Mutating a nanobody against a bacteriophage head-tail adaptor

The target is a bacteriophage head-tail adaptor from Actinomycetaceae: MASIGSMHETIDLITPIPVRDQAGFTTTTDQIVASVRAYREVRHASAAWVNRAAFTKATVLFRIRTIPGLDISEEMEIATHDGRYVIDSVETLGRYVEILAHHTTAEGS

The starting nanobody, numbered sequentially rather than by an antibody scheme, is: QVQLQESGGGLVQAGGSLRLSCTVSGRTSSIVVMGWFRQAAGKGREFVAAMSLYTDTTYHTDSVKGRFTISKDSAKNTMYLQMNSLKPEDTAVYYCAHAGDGSRVILESDYDNWGQGTQVTVSS

Co-folded model of the target and the binder:
């Protein structure tokens, strides 16, 4: 399967965590659960990619090595140099985790 | 054994600008996040801004968004806070700090080491 330059990058795996102020209002902070090397594959027309991403909004695949003690879940998000991604599905394949994700629109900052 | 040294504080008129620097030395390999906090007289230390060193993702408290910009110069092991459109309520001692994996970015309790602070005073 073709990929973008076979490049690896570092990504942040993020869990949104609610925090409360003393007035009882809740806001959210990011917990950076891990910063790991990832291989990225952008959506393309090959039949293999289309079949895999069927019924998802995913536009990218991230592949990382499994992280002992950490299960990646769809409630997590991914931060990269080019923005933030919502996880659509997670699949463990041997010692790798493959994550289908789509880019989010940044709130007005 | 990480050492942090802030500089660049001072007195400035409202509407003015300052750039703070935080120089990092020692064992930096475990640092994931660098952050800025501030403490006004008689108050607790509050989150201002932070940056993931791996993805350059930035975080800002709402009151400084659009006015403050966090950045880094990796060759100099220095993080910066550019503060524009300063207001009297920005008056505080500003601290830099660092954190590793697992950190909740806005929570001061998750940061490992702190600088000694630099005073910023904004006059009206």
């Amino acid at each position: 399967m073709a990929s973008i330059g076979s490049m690896h990058e570092t990504i942040d795996l993020i869990t949104p965590i609610p925090v409360r102020d003393q007035a009882g209002f809740t806001t959210t902070t990011d917990q950076i659960v891990a910063s790991v090397r990832a291989y990225r594959e952008v959506r393309h027309a090959s039949a293999a990619w289309v079949n895999r991403a069927a019924f998802t909004k995913a536009t990218v695949l991230f592949r990382i090595r499994t992280i002992p003690g950490l299960d990646i879940s769809e409630e997590m998000e991914i931060a990269t140099h080019d923005g933030r991604y919502v996880i659509d599905s997670v699949e463990t394949l041997g010692r790798y985790v493959e994550i289908l994700a789509h880019h989010t629109t940044a709130e007005g900052s | 054994q990480v050492q942090l040294q802030e500089s660049g504080g001072g007195l400035v008129q409202a509407g003015g600008s300052l750039r703070l620097s935080c120089t990092v030395s020692g064992r930096t390999s475990s640092i994931v996040v660098m952050g800025w906090f501030r403490q006004a007289a008689g108050k607790g230390r509050e989150f201002v801004a932070a940056m993931s060193l791996y993805t350059d993702t930035t975080y800002h408290t709402d009151s400084v968004k659009g006015r403050f910009t966090i950045s880094k110069d990796s060759a100099k092991n220095t993080m910066y806070l550019q503060m524009n459109s300063l207001k009297p309520e920005d008056t505080a001692v500003y601290y830099c700090a660092h954190a590793g994996d697992g950190s909740r970015v806005i929570l001061e309790s998750d940061y490992d080491n702190w600088g000694q602070g630099t005073q910023v005073t904004v006059s009206s």

All structures and binding effects here are computed estimates that await experimental confirmation.

The first variant carries L53->W in the binder's CDR2, where the leucine makes no lasting contact with the target. With this mutation, the nanobody likely ranks below the starting design as a binder. It cannot be placed reliably on the target, so contacts offer no explanation. The starting design remains the running best.

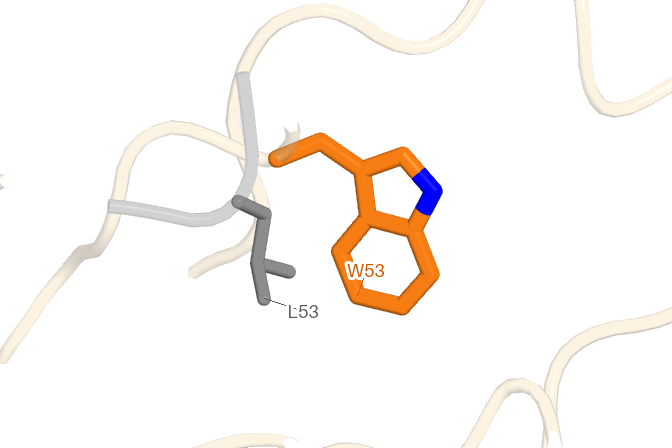
The binder's L53->W is shown with the old side chain gray and the new one orange; target residues, blue in these close-ups, are too distant to appear. In every panel, a dashed line is a polar contact in that particular model; the text follows the consensus of the predictions, so the two can differ.

Also in CDR2, T57->I replaces a threonine that only grazes target A79 and T80. The mutation is predicted to make binding much weaker. No dependable bound arrangement emerges. Isoleucine is larger and lacks the hydroxyl, but such light contacts do not reveal whether either difference matters.

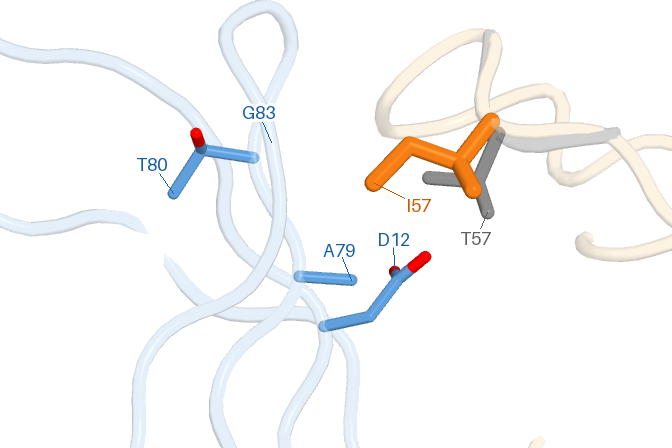
T57->I is overlaid on the earlier design's pose beside target D12, A79, T80 and G83.

The next variant combines S52->E in CDR2 with I106->V in CDR3. The serine hydrogen-bonds to target D12, while the isoleucine rests against target V19 and T29. With both mutations, predicted affinity falls sharply. The binder's position becomes uncertain. A glutamate beside an aspartate could bring charge repulsion, although the shorter valine may also give up useful packing.

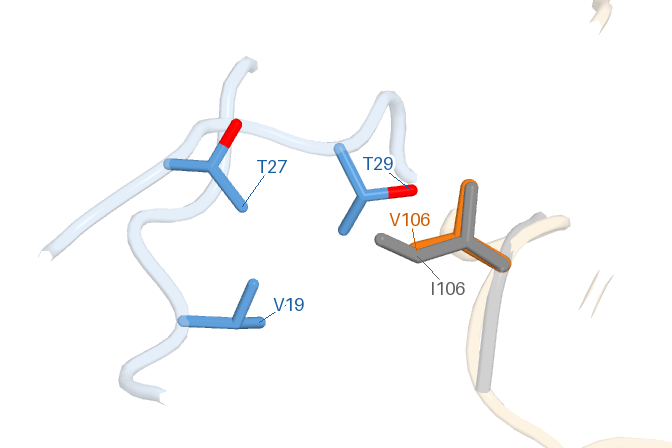
I106->V is overlaid on the earlier design's pose beside target V19, T27 and T29.

In CDR3, D101->A removes an aspartate that lies against target A34 and hydrogen-bonds to the backbone of target S35. The D101->A form is predicted to grip the target far more tightly. The alanine merely brushes target I32, V33 and A34, so new packing hardly explains the gain. More plausibly, holding a carboxylate against this nonpolar stretch costs more in lost hydration than its hydrogen bond repays. This variant becomes the running best, and D101->A is carried forward.

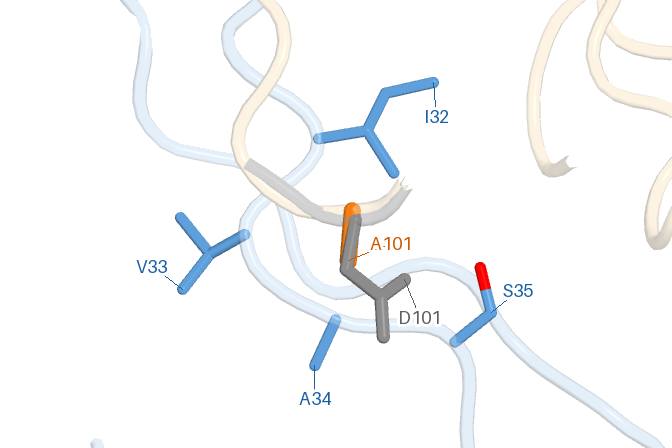
D101->A is shown with target I32, V33, A34 and S35.

In CDR1, V32->M lengthens a side chain that, in the running best, touches target I32. With this mutation, the binder likely ranks far below the running best. The methionine lies against target A34 and S35 instead, and binder V105 gains a backbone hydrogen bond to target T29. New contacts need not mean better binding: a long, flexible side chain may fit here less well than compact valine.

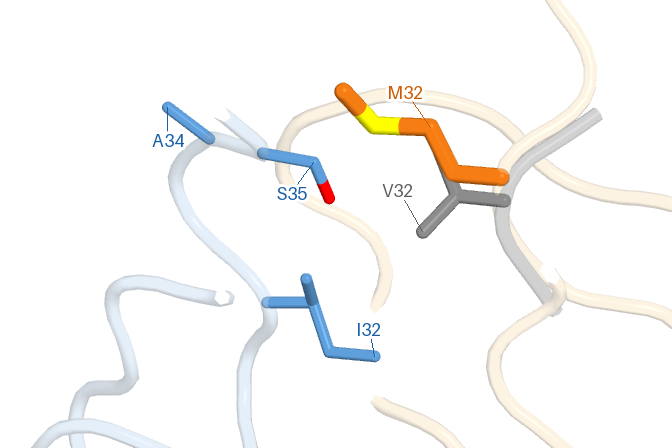
The binder's V32->M is shown with target I32, A34 and S35.

V33->I and I106->F together enlarge two hydrophobic side chains. Binder V33, in CDR1, touches target I32, while binder I106 rests on target T29 and hydrogen-bonds to it through its own backbone. The pair is predicted to make binding much weaker. Both new residues keep the same partners, leaving the loss unexplained by contacts. Crowding at either site is possible.

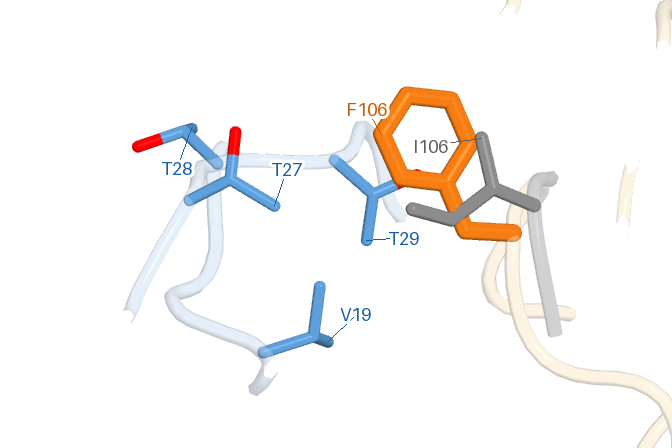
I106->F is shown with target V19, T27, T28 and T29.

V32->P puts a proline in place of the CDR1 valine that touches target I32. With this mutation, computed affinity falls steeply. No reliable complex is found. Proline restricts the backbone and removes its amide hydrogen, which may distort the loop. Together with the methionine result, this suggests that the position is sensitive to shape as well as hydrophobicity.

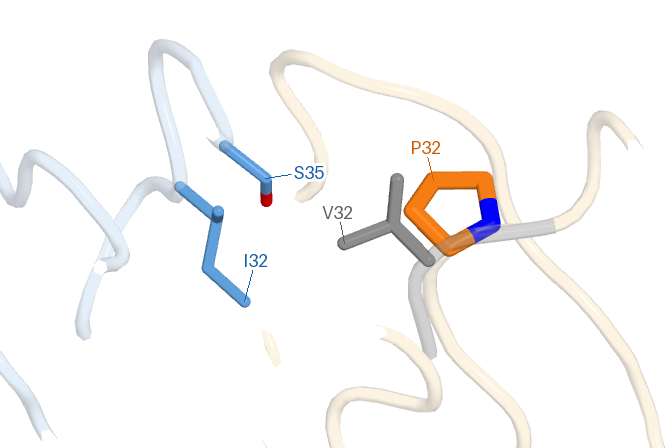
The binder's V32->P is shown with target I32 and S35.

Another variant pairs S52->V with T57->W. The serine hydrogen-bonds to target D12, and the threonine lightly skims target D12, A79 and T80. This form is expected to grip the target far less tightly. Its placement is unresolved. Valine cannot supply the serine's hydrogen bond, and tryptophan may be too bulky, but the two effects cannot be separated.

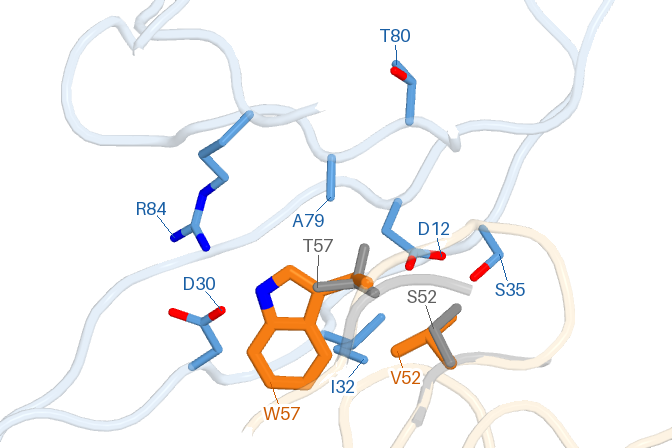
S52->V and T57->W are overlaid on the earlier design's pose near target D12, D30, I32, A79 and T80.

S103->Q alters a CDR3 residue whose backbone hydrogen-bonds to the backbone of target I32. With glutamine here, the binder likely ranks far below the running best. The modelled complex is too uncertain to inspect. A backbone bond does not itself require serine, so the small side chain may matter by letting the loop adopt the necessary shape.

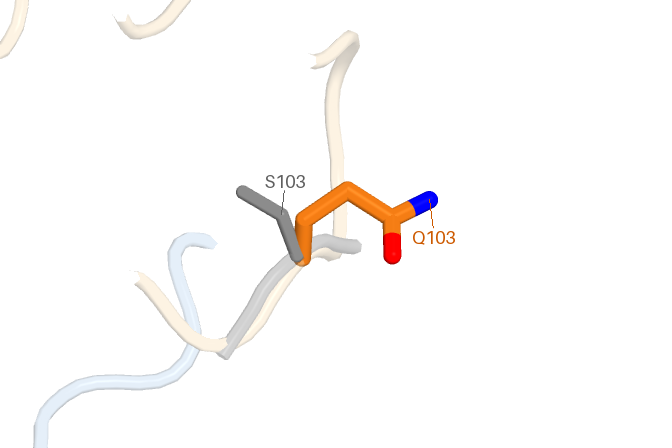
S103->Q is overlaid on the earlier design's pose, with no target residue near enough to draw.

Next, T57->I is combined with I106->S. The threonine sits at the fringe of target D12, A79 and T80, while binder I106 contacts target T29 through packing and a backbone hydrogen bond. The pair is predicted to make binding stronger. Binder I57 now nestles against target I11, D12, A79, T80 and H81. Binder S106 keeps the backbone bond and adds a side-chain hydrogen bond to target T29.

Other binder residues adjust: Y54 reaches target V36, and V32 leaves target I32. Binder T55 trades target A79 and T80 for packing against target T10 and a backbone hydrogen bond to target H81. Fuller CDR2 packing and a polar partner for target T29 may both help, but neither mutation can take sole credit. Because T57->I alone fares badly in the starting design, its effect appears to depend on D101->A, I106->S or both. All three are carried forward in the new running best.

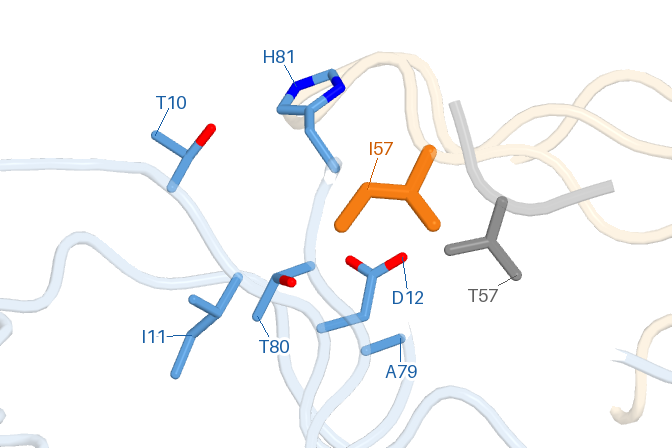
T57->I is shown with target T10, I11, D12, A79, T80 and H81.

A99->G removes a methyl group from a CDR3 residue with no persistent target contact. With this mutation, predicted affinity stays about where it was. The glycine also makes no steady contact, although binder V33 gains one with target I32. The methyl group seems dispensable for binding, and the running best is unchanged.

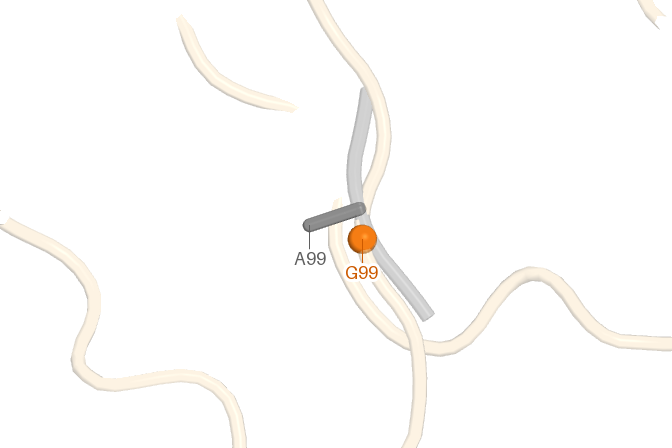
A99->G is shown with no target residue close enough to draw.

D112->A removes a charge from another CDR3 position that does not engage the target. This form is predicted to grip about as tightly as the running best, and is not kept. The alanine likewise finds no partner. The contrast with D101->A suggests that removing an aspartate helps only where its surroundings are unfavorable.

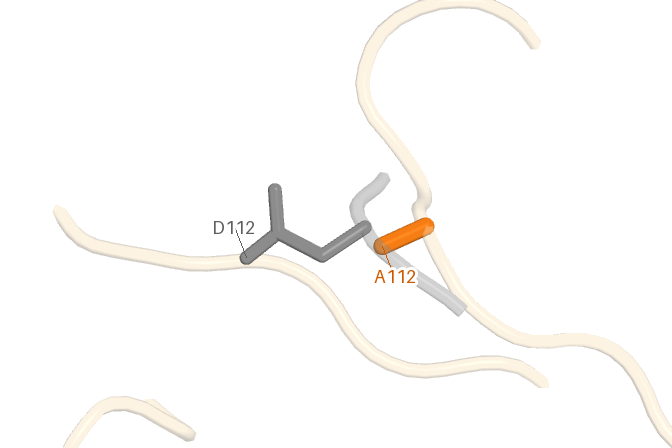
D112->A is shown with no target residue in drawing range.

L53->W and A99->G now appear together, at two binder positions lacking stable target contacts. With both, the binder likely ranks alongside the running best, which is retained. Neither new residue engages the target. Elsewhere, binder V32 and V33 meet target I32, and binder Y59 gains a hydrogen bond to target D30. Meanwhile binder Y54 loses target V36, and binder I57 loses target I11 and D12. These shifts may offset one another, and the earlier cost of tryptophan appears to depend on the surrounding sequence.

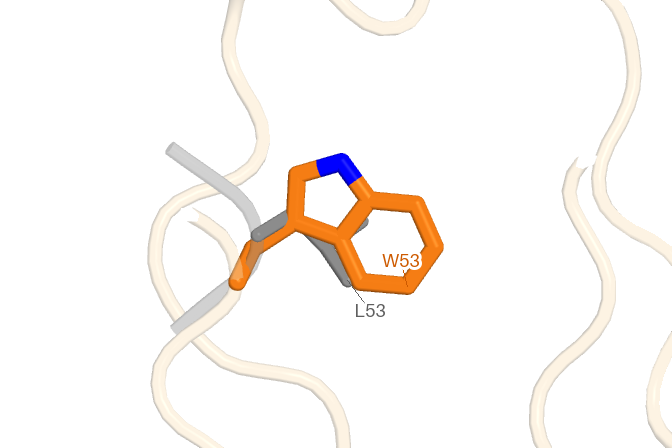
L53->W is shown with no target residue near enough to appear.

Y59->R replaces a CDR2 tyrosine that hydrogen-bonds to target D12 and lies against target I14, D30 and I32. The mutation is predicted to make binding much weaker. The binder adopts a different pose, in which the arginine touches only target I32. A positive charge might seem suited to the nearby aspartates, but it apparently cannot replace a ring that packs broadly while positioning a hydroxyl.

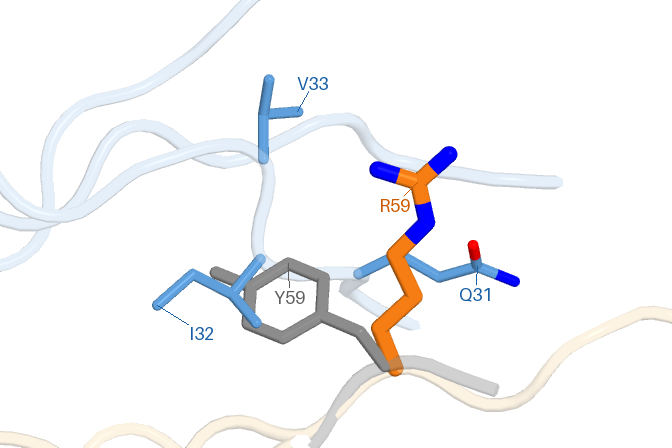
Y59->R is shown near target Q31, I32 and V33, with the old binder overlaid on the variant's pose.

T55->N changes a CDR2 threonine that touches target T10, I11, D12 and S35. Its side chain hydrogen-bonds to target D12, and its backbone to target H81. With asparagine, modelled affinity falls markedly. Both hydrogen bonds survive, but packing shrinks to target T10 alone, and binder Y54 loses target V36. Threonine's branched shape therefore seems important in addition to its polarity.

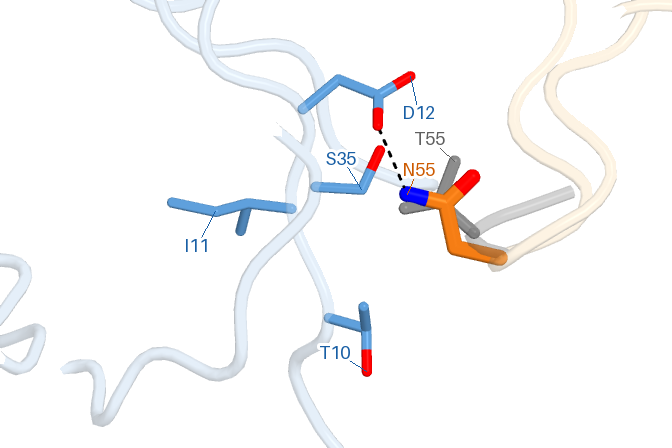
T55->N is shown with target T10, I11, D12 and S35.

Y59->N substitutes a small amide for the tyrosine that spans target D12, I14, D30 and I32. This form is predicted to grip the target far less tightly. The binder again sits differently, with the asparagine against target Q31 and hydrogen-bonded to the backbone of target I32. As with arginine, the likely cost is the loss of aromatic packing and the bond to target D12.

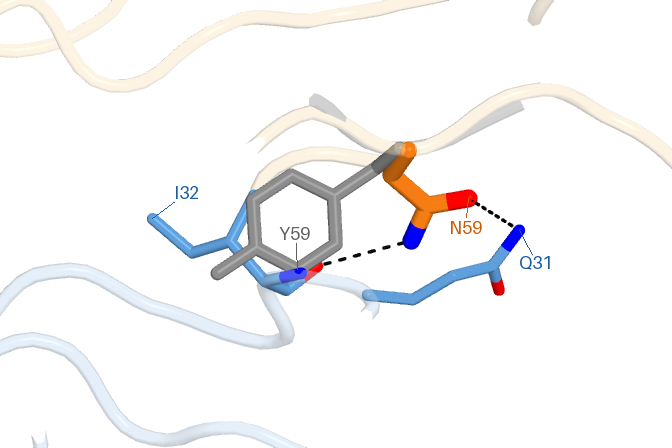
Y59->N is shown near target Q31 and I32, with the old binder overlaid on the variant's pose.

S52->Y is paired with L107->Q. The serine hydrogen-bonds to target D12, and the CDR3 leucine leans on target V19 and T29. With these mutations, the binder likely ranks far below the running best. No trustworthy bound structure results. Tyrosine may overfill the serine's space, and glutamine may suit the leucine's partners poorly; either could account for the loss.

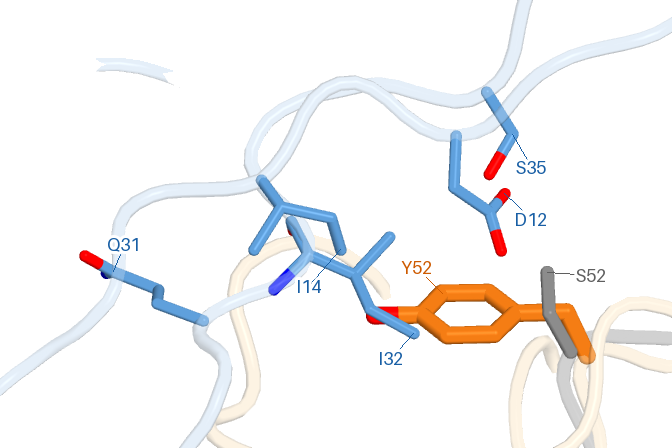
S52->Y is overlaid on the earlier design's pose beside target D12, I14, Q31, I32 and S35.

The best design overall carries T57->I, D101->A and I106->S. It is predicted to bind far better than the starting nanobody, with moderate confidence in its modelled interface. Its sequence is: QVQLQESGGGLVQAGGSLRLSCTVSGRTSSIVVMGWFRQAAGKGREFVAAMSLYTDITYHTDSVKGRFTISKDSAKNTMYLQMNSLKPEDTAVYYCAHAGAGSRVSLESDYDNWGQGTQVTVSS

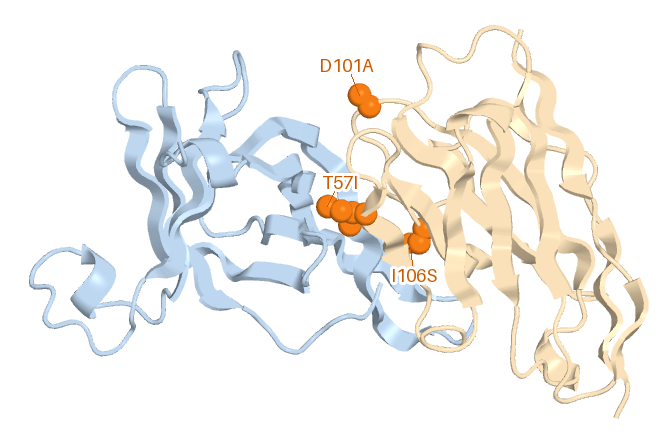
The final complex shows the target in pale blue and the binder in pale orange, with side chains that differ from the start as orange spheres.

The predictions favor a binder that engages this target's strands through CDR2 and CDR3. In CDR2, the hydroxyls of S52, T55 and Y59 converge on target D12. The preferred side chains are small and polar at 52, branched and polar at 55, and an aromatic ring with a hydroxyl at 59. Binder Y54 adds packing against target T10, S35 and V36. Hydrophobic I57 reaches target A79 through H81, though it is favored only in the company of A101 and S106.

In CDR3, binder G102, S103, V105 and S106 make backbone hydrogen bonds along target T29 through I32, with packing from binder R104, V105 and L107. Here the predictions favor a small, uncharged residue at 101 and serine at 103. On the less direct evidence of paired mutations, they also favor a small hydroxyl-bearing residue at 106 and a hydrophobic one at 107. They disfavor aspartate at binder position 101, methionine or proline at 32, glutamine at 103, and the tested replacements of the hydroxyl-bearing residues around target D12.